# Designing a minibinder against a periplasmic heavy metal sensor

The target is a periplasmic heavy metal sensor from a Deltaproteobacteria bacterium, possibly a single domain of the full protein. Its binding site is mostly helical, with nonpolar side chains set among charged ones. The binder is a 70-residue protein with three helices. All structures and outcomes described here are predicted by a model, and none is measured.

Target sequence: MRLPTPARALTVAVLLVTASASAQLDGLKDTTPAERAKAQNAMMRSRLGLTDEQASRVAALNQKYAEKMEPVIKGSSGPLVKMREVKEIEQQKEAELKQVLSPEQFEKFLAAKDQMREELEQRIRKQRAAKTH

Starting binder: MSEELKELVEIARLEVIMLMEFKGLPAPLAMEIIEVKRFSGLSEEEKIEAKNELAKEVQKYVEEEEKAEE

The predicted pose of the binder on its target:
Amino acid sequence: MRLPTPARALTVAVLLVTASASAQLDGLKDTTPAERAKAQNAMMRSRLGLTDEQASRVAALNQKYAEKMEPVIKGSSGPLVKMREVKEIEQQKEAELKQVLSPEQFEKFLAAKDQMREELEQRIRKQRAAKTH
Amino acid sequence: MSEELKELVEIARLEVIMLMEFKGLPAPLAMEIIEVKRFSGLSEEEKIEAKNELAKEVQKYVEEEEKAEE
Repeated sequence: MRLPTPARALTVAVLLVTASASAQLDGLKDTTPAERAKAQNAMMRSRLGLTDEQASRVAALNQKYAEKMEPVIKGSSGPLVKMREVKEIEQQKEAELKQVLSPEQFEKFLAAKDQMREELEQRIRKQRAAKTH
Repeated sequence: MSEELKELVEIARLEVIMLMEFKGLPAPLAMEIIEVKRFSGLSEEEKIEAKNELAKEVQKYVEEEEKAEE
């Protein structure tokens, strides 16, 4: 007997919408660990002026940590728990990067992150101030 | 879309880019995290509007990065 029509109709509608969105947003699909590592390799080589030897060691670290990230990405935890797990993995990766990069390169890497964080914090403060008016 | 909602989407866009560039997250996960973090207080209509605009902005970023790689 096919009586729970509303639940099935909702399931079908959700699937159709999801499929359409995925087809239109190719750049928003999941990536493999290798694809993510490749993107990070290019970003770090461009921003930090890596030697060939450093680029090789950075590529190995980016691949290692992209693979470590995969269970978190595919796990069933809620999004904010995943963010915490990602932060822990990133902290481990930065400790290893510090051993590969010169002090100047490592500070340049941190400065790029801090600059974006400061801009973000400034925008959040402006948004909160606007809401209190 | 209100100016307040536009600014919230811009905040979200920057956070998604930080997660992708510096933590190496795939775009779908980065967006899911930030949508929960930043949009949970919105009405359902505002959530739909904000999520759609965020997706468009993240898509633009990804396309611009692909062009720069050429």

Each mutant is built from the best design so far, the incumbent, and compared with it.

## 1. L25N and R38M

Binder Leu25, in the loop after helix 1, rests on target Met69 and Val86, while Arg38 in helix 2 grazes target Ile124. The pair is likely a large setback. The model cannot place the mutant reliably. Putting a polar amide against a nonpolar patch is a plausible cause, though R38M may contribute.

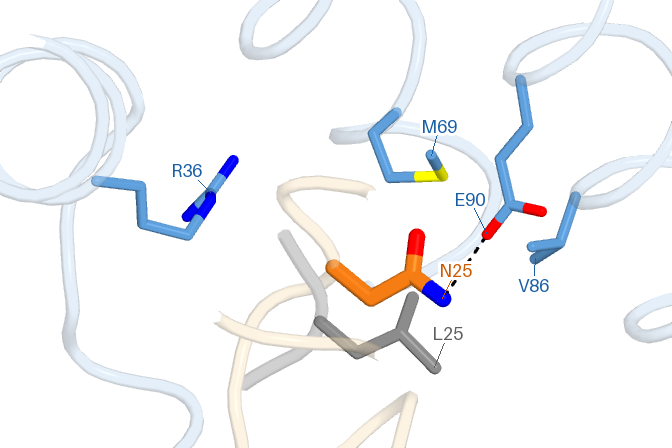
L25N near target Arg36, Met69, Val86 and Glu90, with the old side chain gray, the new one orange and target residues blue. Throughout, dashed lines are the polar contacts of just the one model drawn; the description keeps to bonds found in a majority of the models.

## 2. G24E and P26V

In the same loop, the binder's Gly24 backbone hydrogen-bonds to target Arg36, and Pro26 lies against target Arg36 and Ile73. The predicted verdict is a heavy loss, again without a dependable pose. Glycine allows unusual backbone angles and proline restricts them, so replacing both may undo the turn.

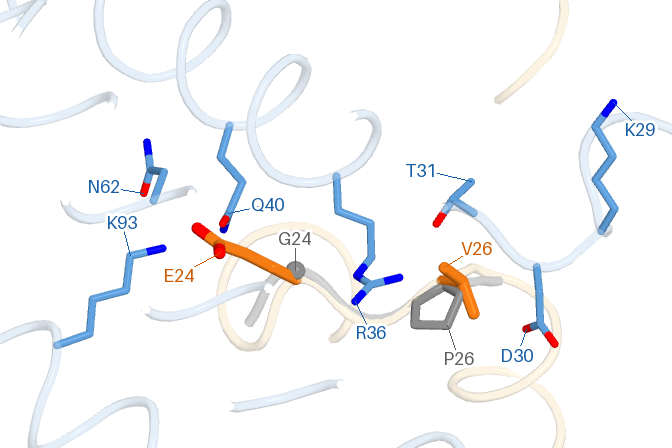
G24E and P26V laid onto the earlier design's pose, near target Asp30, Thr31, Arg36 and Gln40.

## 3. E32D

Glu32, in binder helix 2, leans on target Pro79. With the shorter acid, predicted binding holds steady, and the incumbent stays. Aspartate still reaches Pro79, suggesting that the extra length is dispensable, although binder Leu14 loses target Glu119.

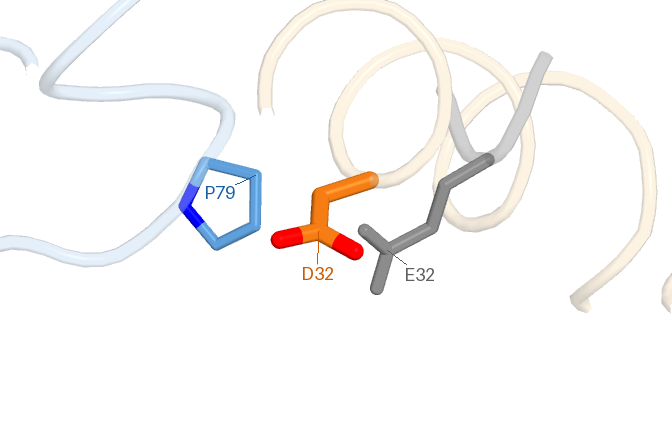
E32D beside target Pro79.

## 4. I33W and Q59K

Binder Ile33, in helix 2, sits against target Pro79 and Met83, and Gln59 in helix 3 hydrogen-bonds to the backbone of target Gly27. This mutant is likely a setback. Its placement is too uncertain to read contacts from. Tryptophan may be too bulky, or lysine a poor substitute in the hydrogen bond.

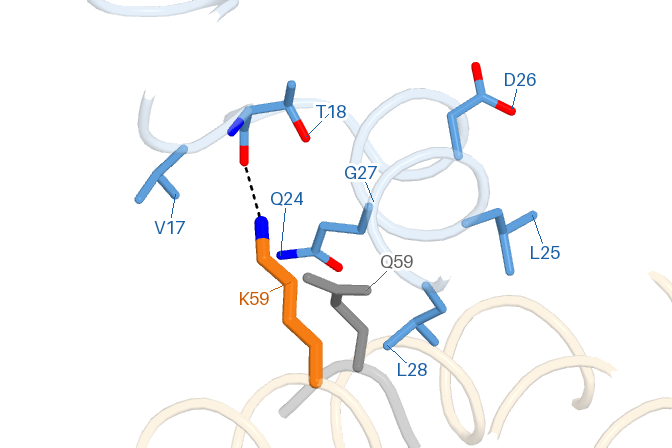
Q59K near target Gln24, Asp26, Gly27 and Leu28.

## 5. K23S

Lys23, at the end of binder helix 1, lies across target Met83, Val86 and Glu90 and forms a salt bridge with the last. The predicted verdict is a large gain, and this mutant becomes the incumbent.

Serine hydrogen-bonds to Glu90. Elsewhere, binder Glu21 gains target Met43, while binder Leu19 leaves target Met83. A short hydroxyl side chain may satisfy the acid with less crowding than a long, flexible lysine. A salt bridge is not automatically the best option.

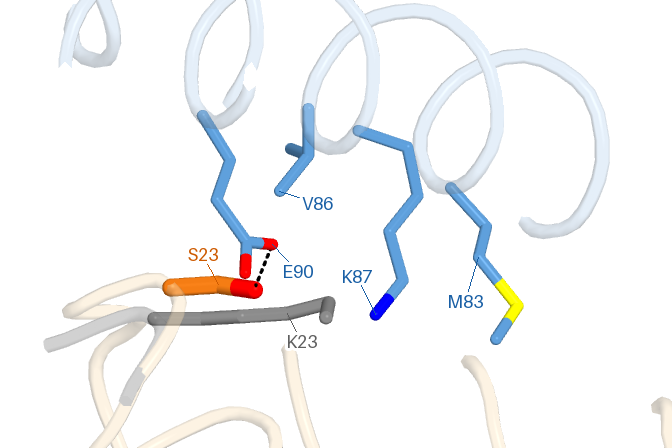
K23S among target Met83, Val86, Lys87 and Glu90.

## 6. I11F

Ile11, in binder helix 1, nestles among target Leu120, Arg123, Ile124 and Gln127. Predicted binding worsens sharply with phenylalanine.

The ring meets target Glu121 and Ile124, and the binder shifts. Its Phe22 gains target Gln40 and Met43, but Glu4 loses its hydrogen bond to target Gln127, and Glu7 and Glu10 both lose target Arg123. The ring seems too large for the space, displacing the helix.

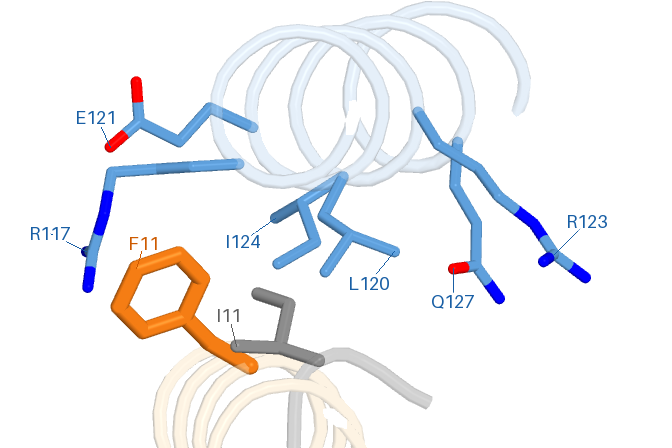
I11F among target Leu120, Glu121, Arg123, Ile124 and Gln127.

## 7. E10H and F22H

Both positions are in binder helix 1, where Glu10 touches target Arg123 and Phe22 fits against target Phe109, Ala112, Lys113 and Met116. The pair is likely a setback. His10 only brushes Arg123, and His22 keeps just Lys113. A smaller, more polar ring probably covers this nonpolar patch poorly, though losing an acid beside an arginine could also matter.

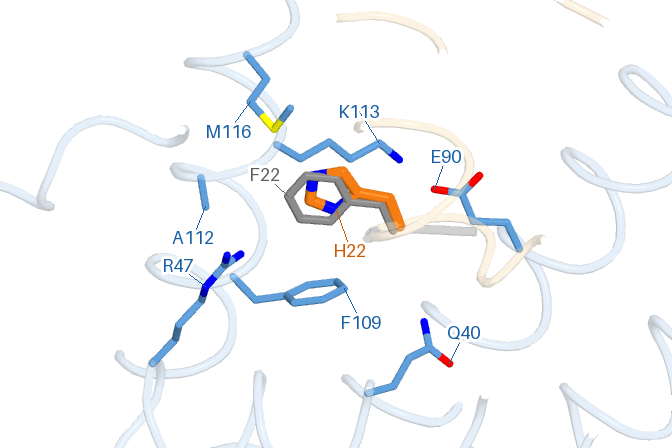
F22H near target Phe109, Ala112, Lys113 and Met116.

## 8. E21N and V62I

Binder Glu21, in helix 1, has a backbone hydrogen bond to target Gln40, contact with Met43 and a salt bridge to Arg47. Val62, in binder helix 3, skims target Leu28. The predicted verdict is neutral, so neither change is kept.

Asn21 barely reaches Gln40 and Met43, Ile62 meets target Gly27, and binder Glu4 loses its hydrogen bond. Either the salt bridge is worth little or the added packing offsets its loss.

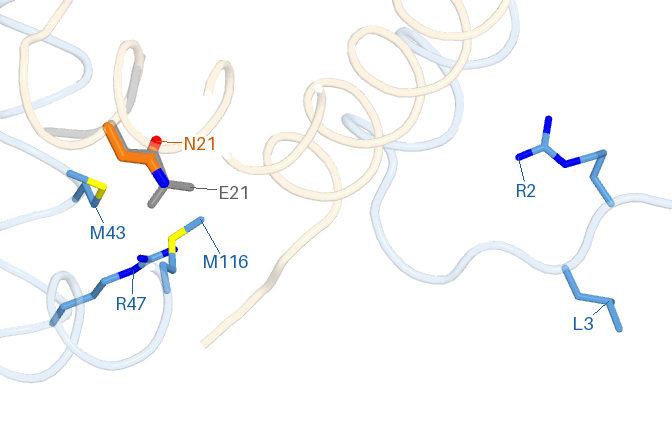
E21N near target Met43, Arg47 and Met116.

## 9. E15Q and M31Q

Glu15 in binder helix 1 rests on target Leu120, and Met31 in helix 2 on target Leu28. Predicted binding falls steeply. Neither glutamine holds a lasting contact, the pose moves, and binder Glu4 and Glu21 lose their backbone hydrogen bonds. Position 31 may need a nonpolar side chain, or position 15 its charge.

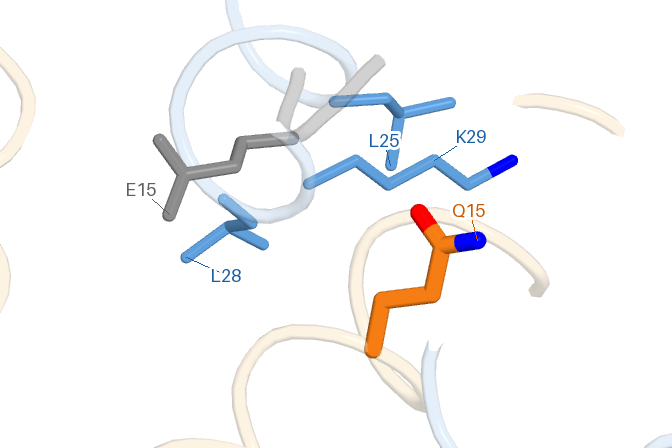
E15Q, with the old binder laid onto the new pose, near target Leu25, Leu28 and Lys29.

## 10. E65L

Glu65, in binder helix 3, has no persistent partner on the target. E65L is likely a wash and is set aside. Leucine finds no partner either, so its nonpolar surface presumably adds nothing to the interface.

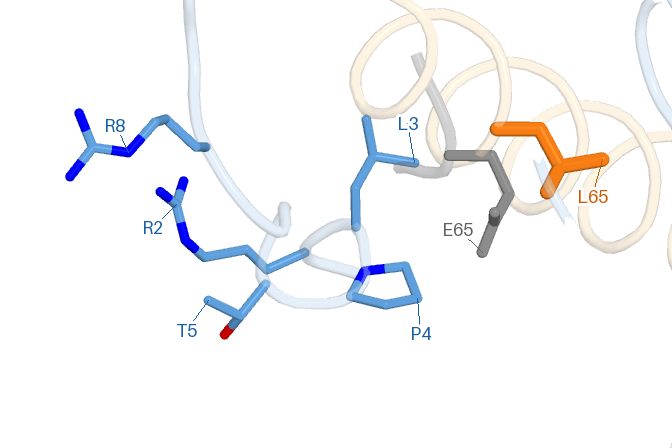
E65L with target Arg2, Leu3, Pro4, Thr5 and Arg8.

## 11. E4L

Near the start of binder helix 1, Glu4 hydrogen-bonds through its backbone to target Gln127 and both touches and forms a salt bridge with target Lys131. The predicted verdict is neutral, leaving the incumbent in place. Leucine keeps the backbone bond, which needs no particular side chain, and binder Pro26 gains target Asp30. The lost salt bridge appears expendable.

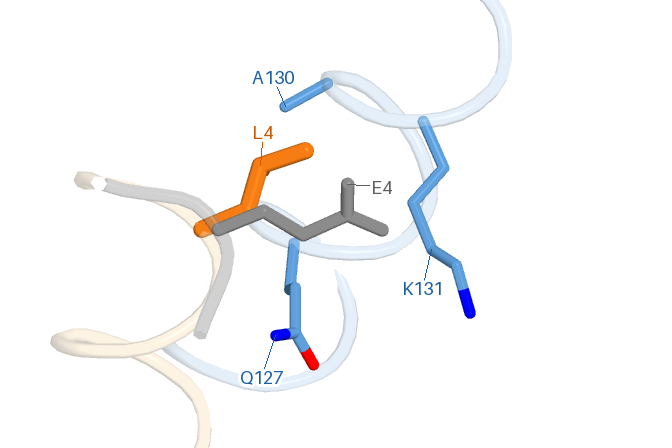
E4L beside target Gln127, Ala130 and Lys131.

## 12. L25I and M31L

Binder Leu25 contacts target Met69 and Val86, and binder Met31 contacts target Leu28. Predicted binding improves, and both changes enter the incumbent.

Ile25 keeps the same partners, Leu31 only grazes Leu28, and binder Pro26 picks up target Asp30. These contacts do little to explain the gain. Isoleucine, branched close to the backbone, might steady the loop, but neither change is tested alone.

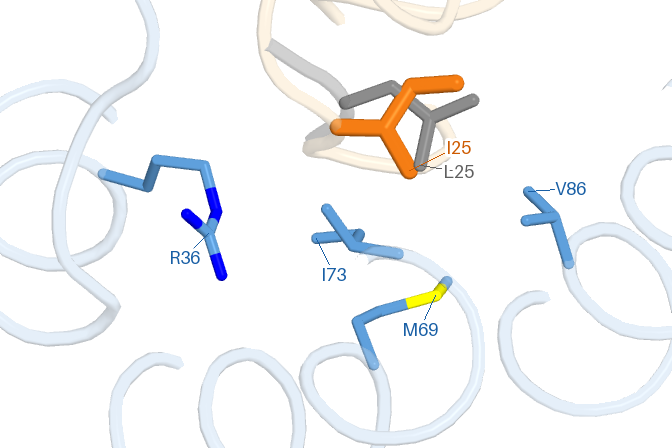
L25I among target Arg36, Met69, Ile73 and Val86.

## 13. L29I and R38Q

In binder helix 2, Leu29 lies on target Ile73, and Arg38 lightly touches target Ile124. The pair is likely a major setback.

Ile29 keeps Ile73, while Gln38 has no stable contact. Binder Ile25 trades target Met69 for Ile73, Phe22 trades target Phe109 for Met116, and Glu7 loses target Arg123. The altered branching may reseat the helix. However, both mutants lacking Arg38 fare badly, so it could matter more than its faint contact suggests.

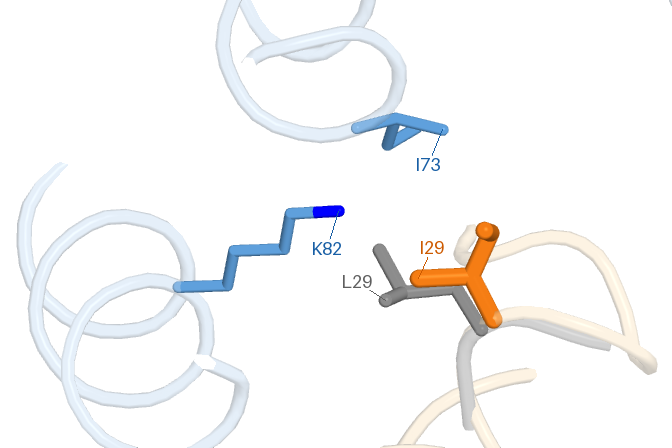
L29I beside target Ile73 and Lys82.

## 14. P28W and E69M

Pro28, early in binder helix 2, sits on target Leu28, Lys29 and Asp30. Glu69, at the end of helix 3, brushes target Ala39. The predicted verdict is a gain, and this mutant takes over as incumbent.

Trp28 reaches target Ile73, and binder Met69 lies along target Lys38 and Ala39. Either new patch of nonpolar contact could outweigh the losses: binder Leu14, Ile25 and Pro26 part from target Leu120, Met69 and Asp30, respectively.

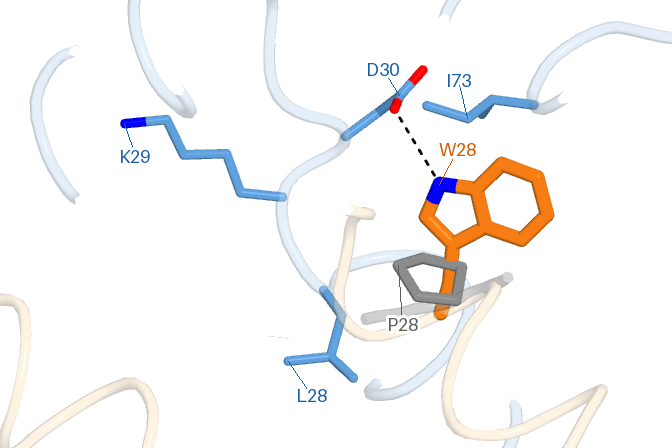
P28W near target Leu28, Lys29, Asp30 and Ile73.

## 15. W28K and L29N

Binder Trp28 and Leu29 both press on target Ile73, and Leu29 also meets target Lys82. Predicted binding is much worse.

Lys28 holds no contact, and Asn29 keeps only Ile73. Some packing appears elsewhere, but binder Glu4 and Glu21 lose their backbone hydrogen bonds and Phe22 loses target Phe109. Two polar side chains probably make a poor cover for Ile73.

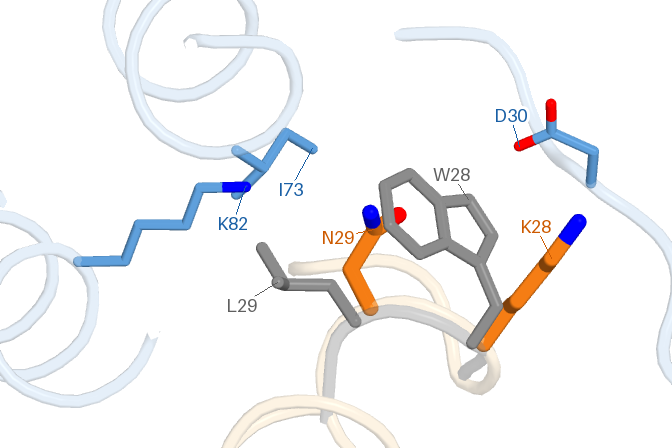
W28K and L29N near target Asp30, Ile73 and Lys82.

## 16. F22W and E66K

Binder Phe22 rests on target Phe109, Ala112 and Lys113, whereas Glu66 in helix 3 makes no regular contact. The pair is likely a wash and is not carried forward.

Trp22 keeps those partners and adds target Met43, Arg47 and Met116, plus a backbone hydrogen bond to Gln40. Lys66 stays unengaged, and binder Ser23 gains a hydrogen bond to target Lys87. Costs may cancel these additions: binder Ile17 and Glu21 lose packing, and binder Arg38 approaches the like-charged target Arg128.

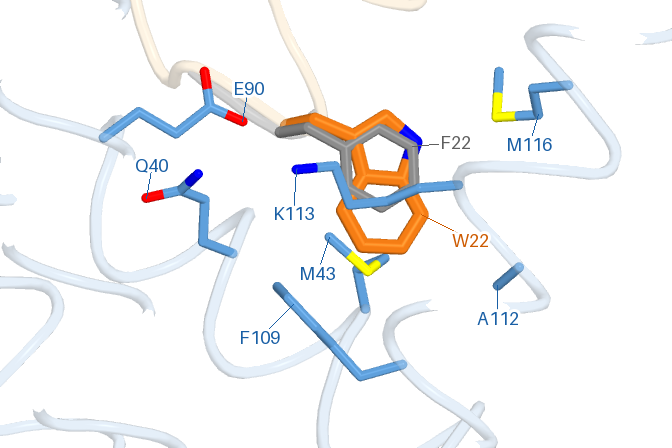
F22W among target Gln40, Met43, Phe109, Ala112, Lys113 and Met116.

## 17. I25L and W28G

Binder Ile25 touches target Val86, and binder Trp28 covers target Ile73. The predicted verdict is a loss.

Leu25 keeps Val86, and binder Leu14 regains target Leu120, but Gly28 merely skims target Leu28 and Lys29. Removing the ring sacrifices packing, and glycine may loosen the helix. The return to leucine could share responsibility.

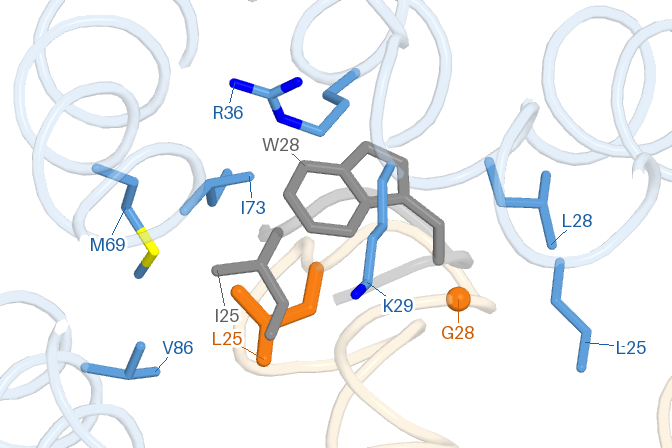
W28G and I25L near target Leu28, Lys29, Ile73 and Val86.

## What this target wants

The best design is mutant 14, carrying K23S, L25I, P28W, M31L and E69M. Its modelled interface is confident, and it is predicted to bind far better than the start.

Final binder: MSEELKELVEIARLEVIMLMEFSGIPAWLALEIIEVKRFSGLSEEEKIEAKNELAKEVQKYVEEEEKAME

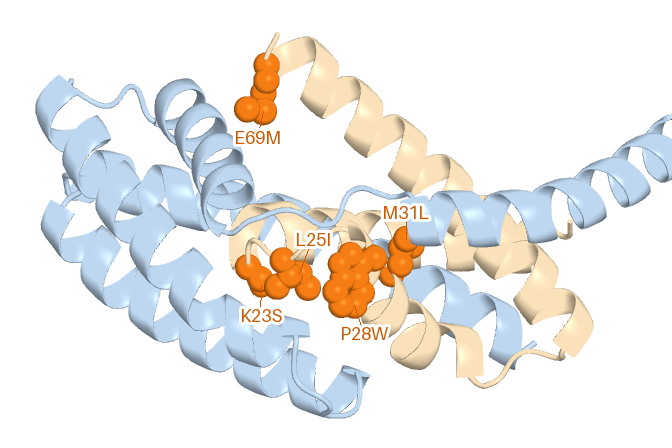
The final complex, with the target pale blue, the binder pale orange and side chains that differ from the start as orange spheres.

In binder helix 1, the predictions favor isoleucine over a bulky ring at position 11, beside target Leu120 and Ile124. They favor a large aromatic at 22, facing target Phe109, and a small hydrogen-bonding serine at 23, facing target Glu90.

Further along, the evidence comes largely from paired changes. It favors keeping the binder's Gly24 and Pro26 around a nonpolar residue at 25, which meets target Val86. Binder Trp28 and Leu29 suit target Ile73, Ile33 suits target Pro79 and Met83, and binder Met69 suits target Lys38 and Ala39.

The predictions argue against polar replacements on these nonpolar patches, and suggest caution in removing binder Glu15 or Arg38. Binder positions 4, 32 and 65 tolerate the changes tried, and extra contacts or salt bridges do not by themselves bring better predicted binding.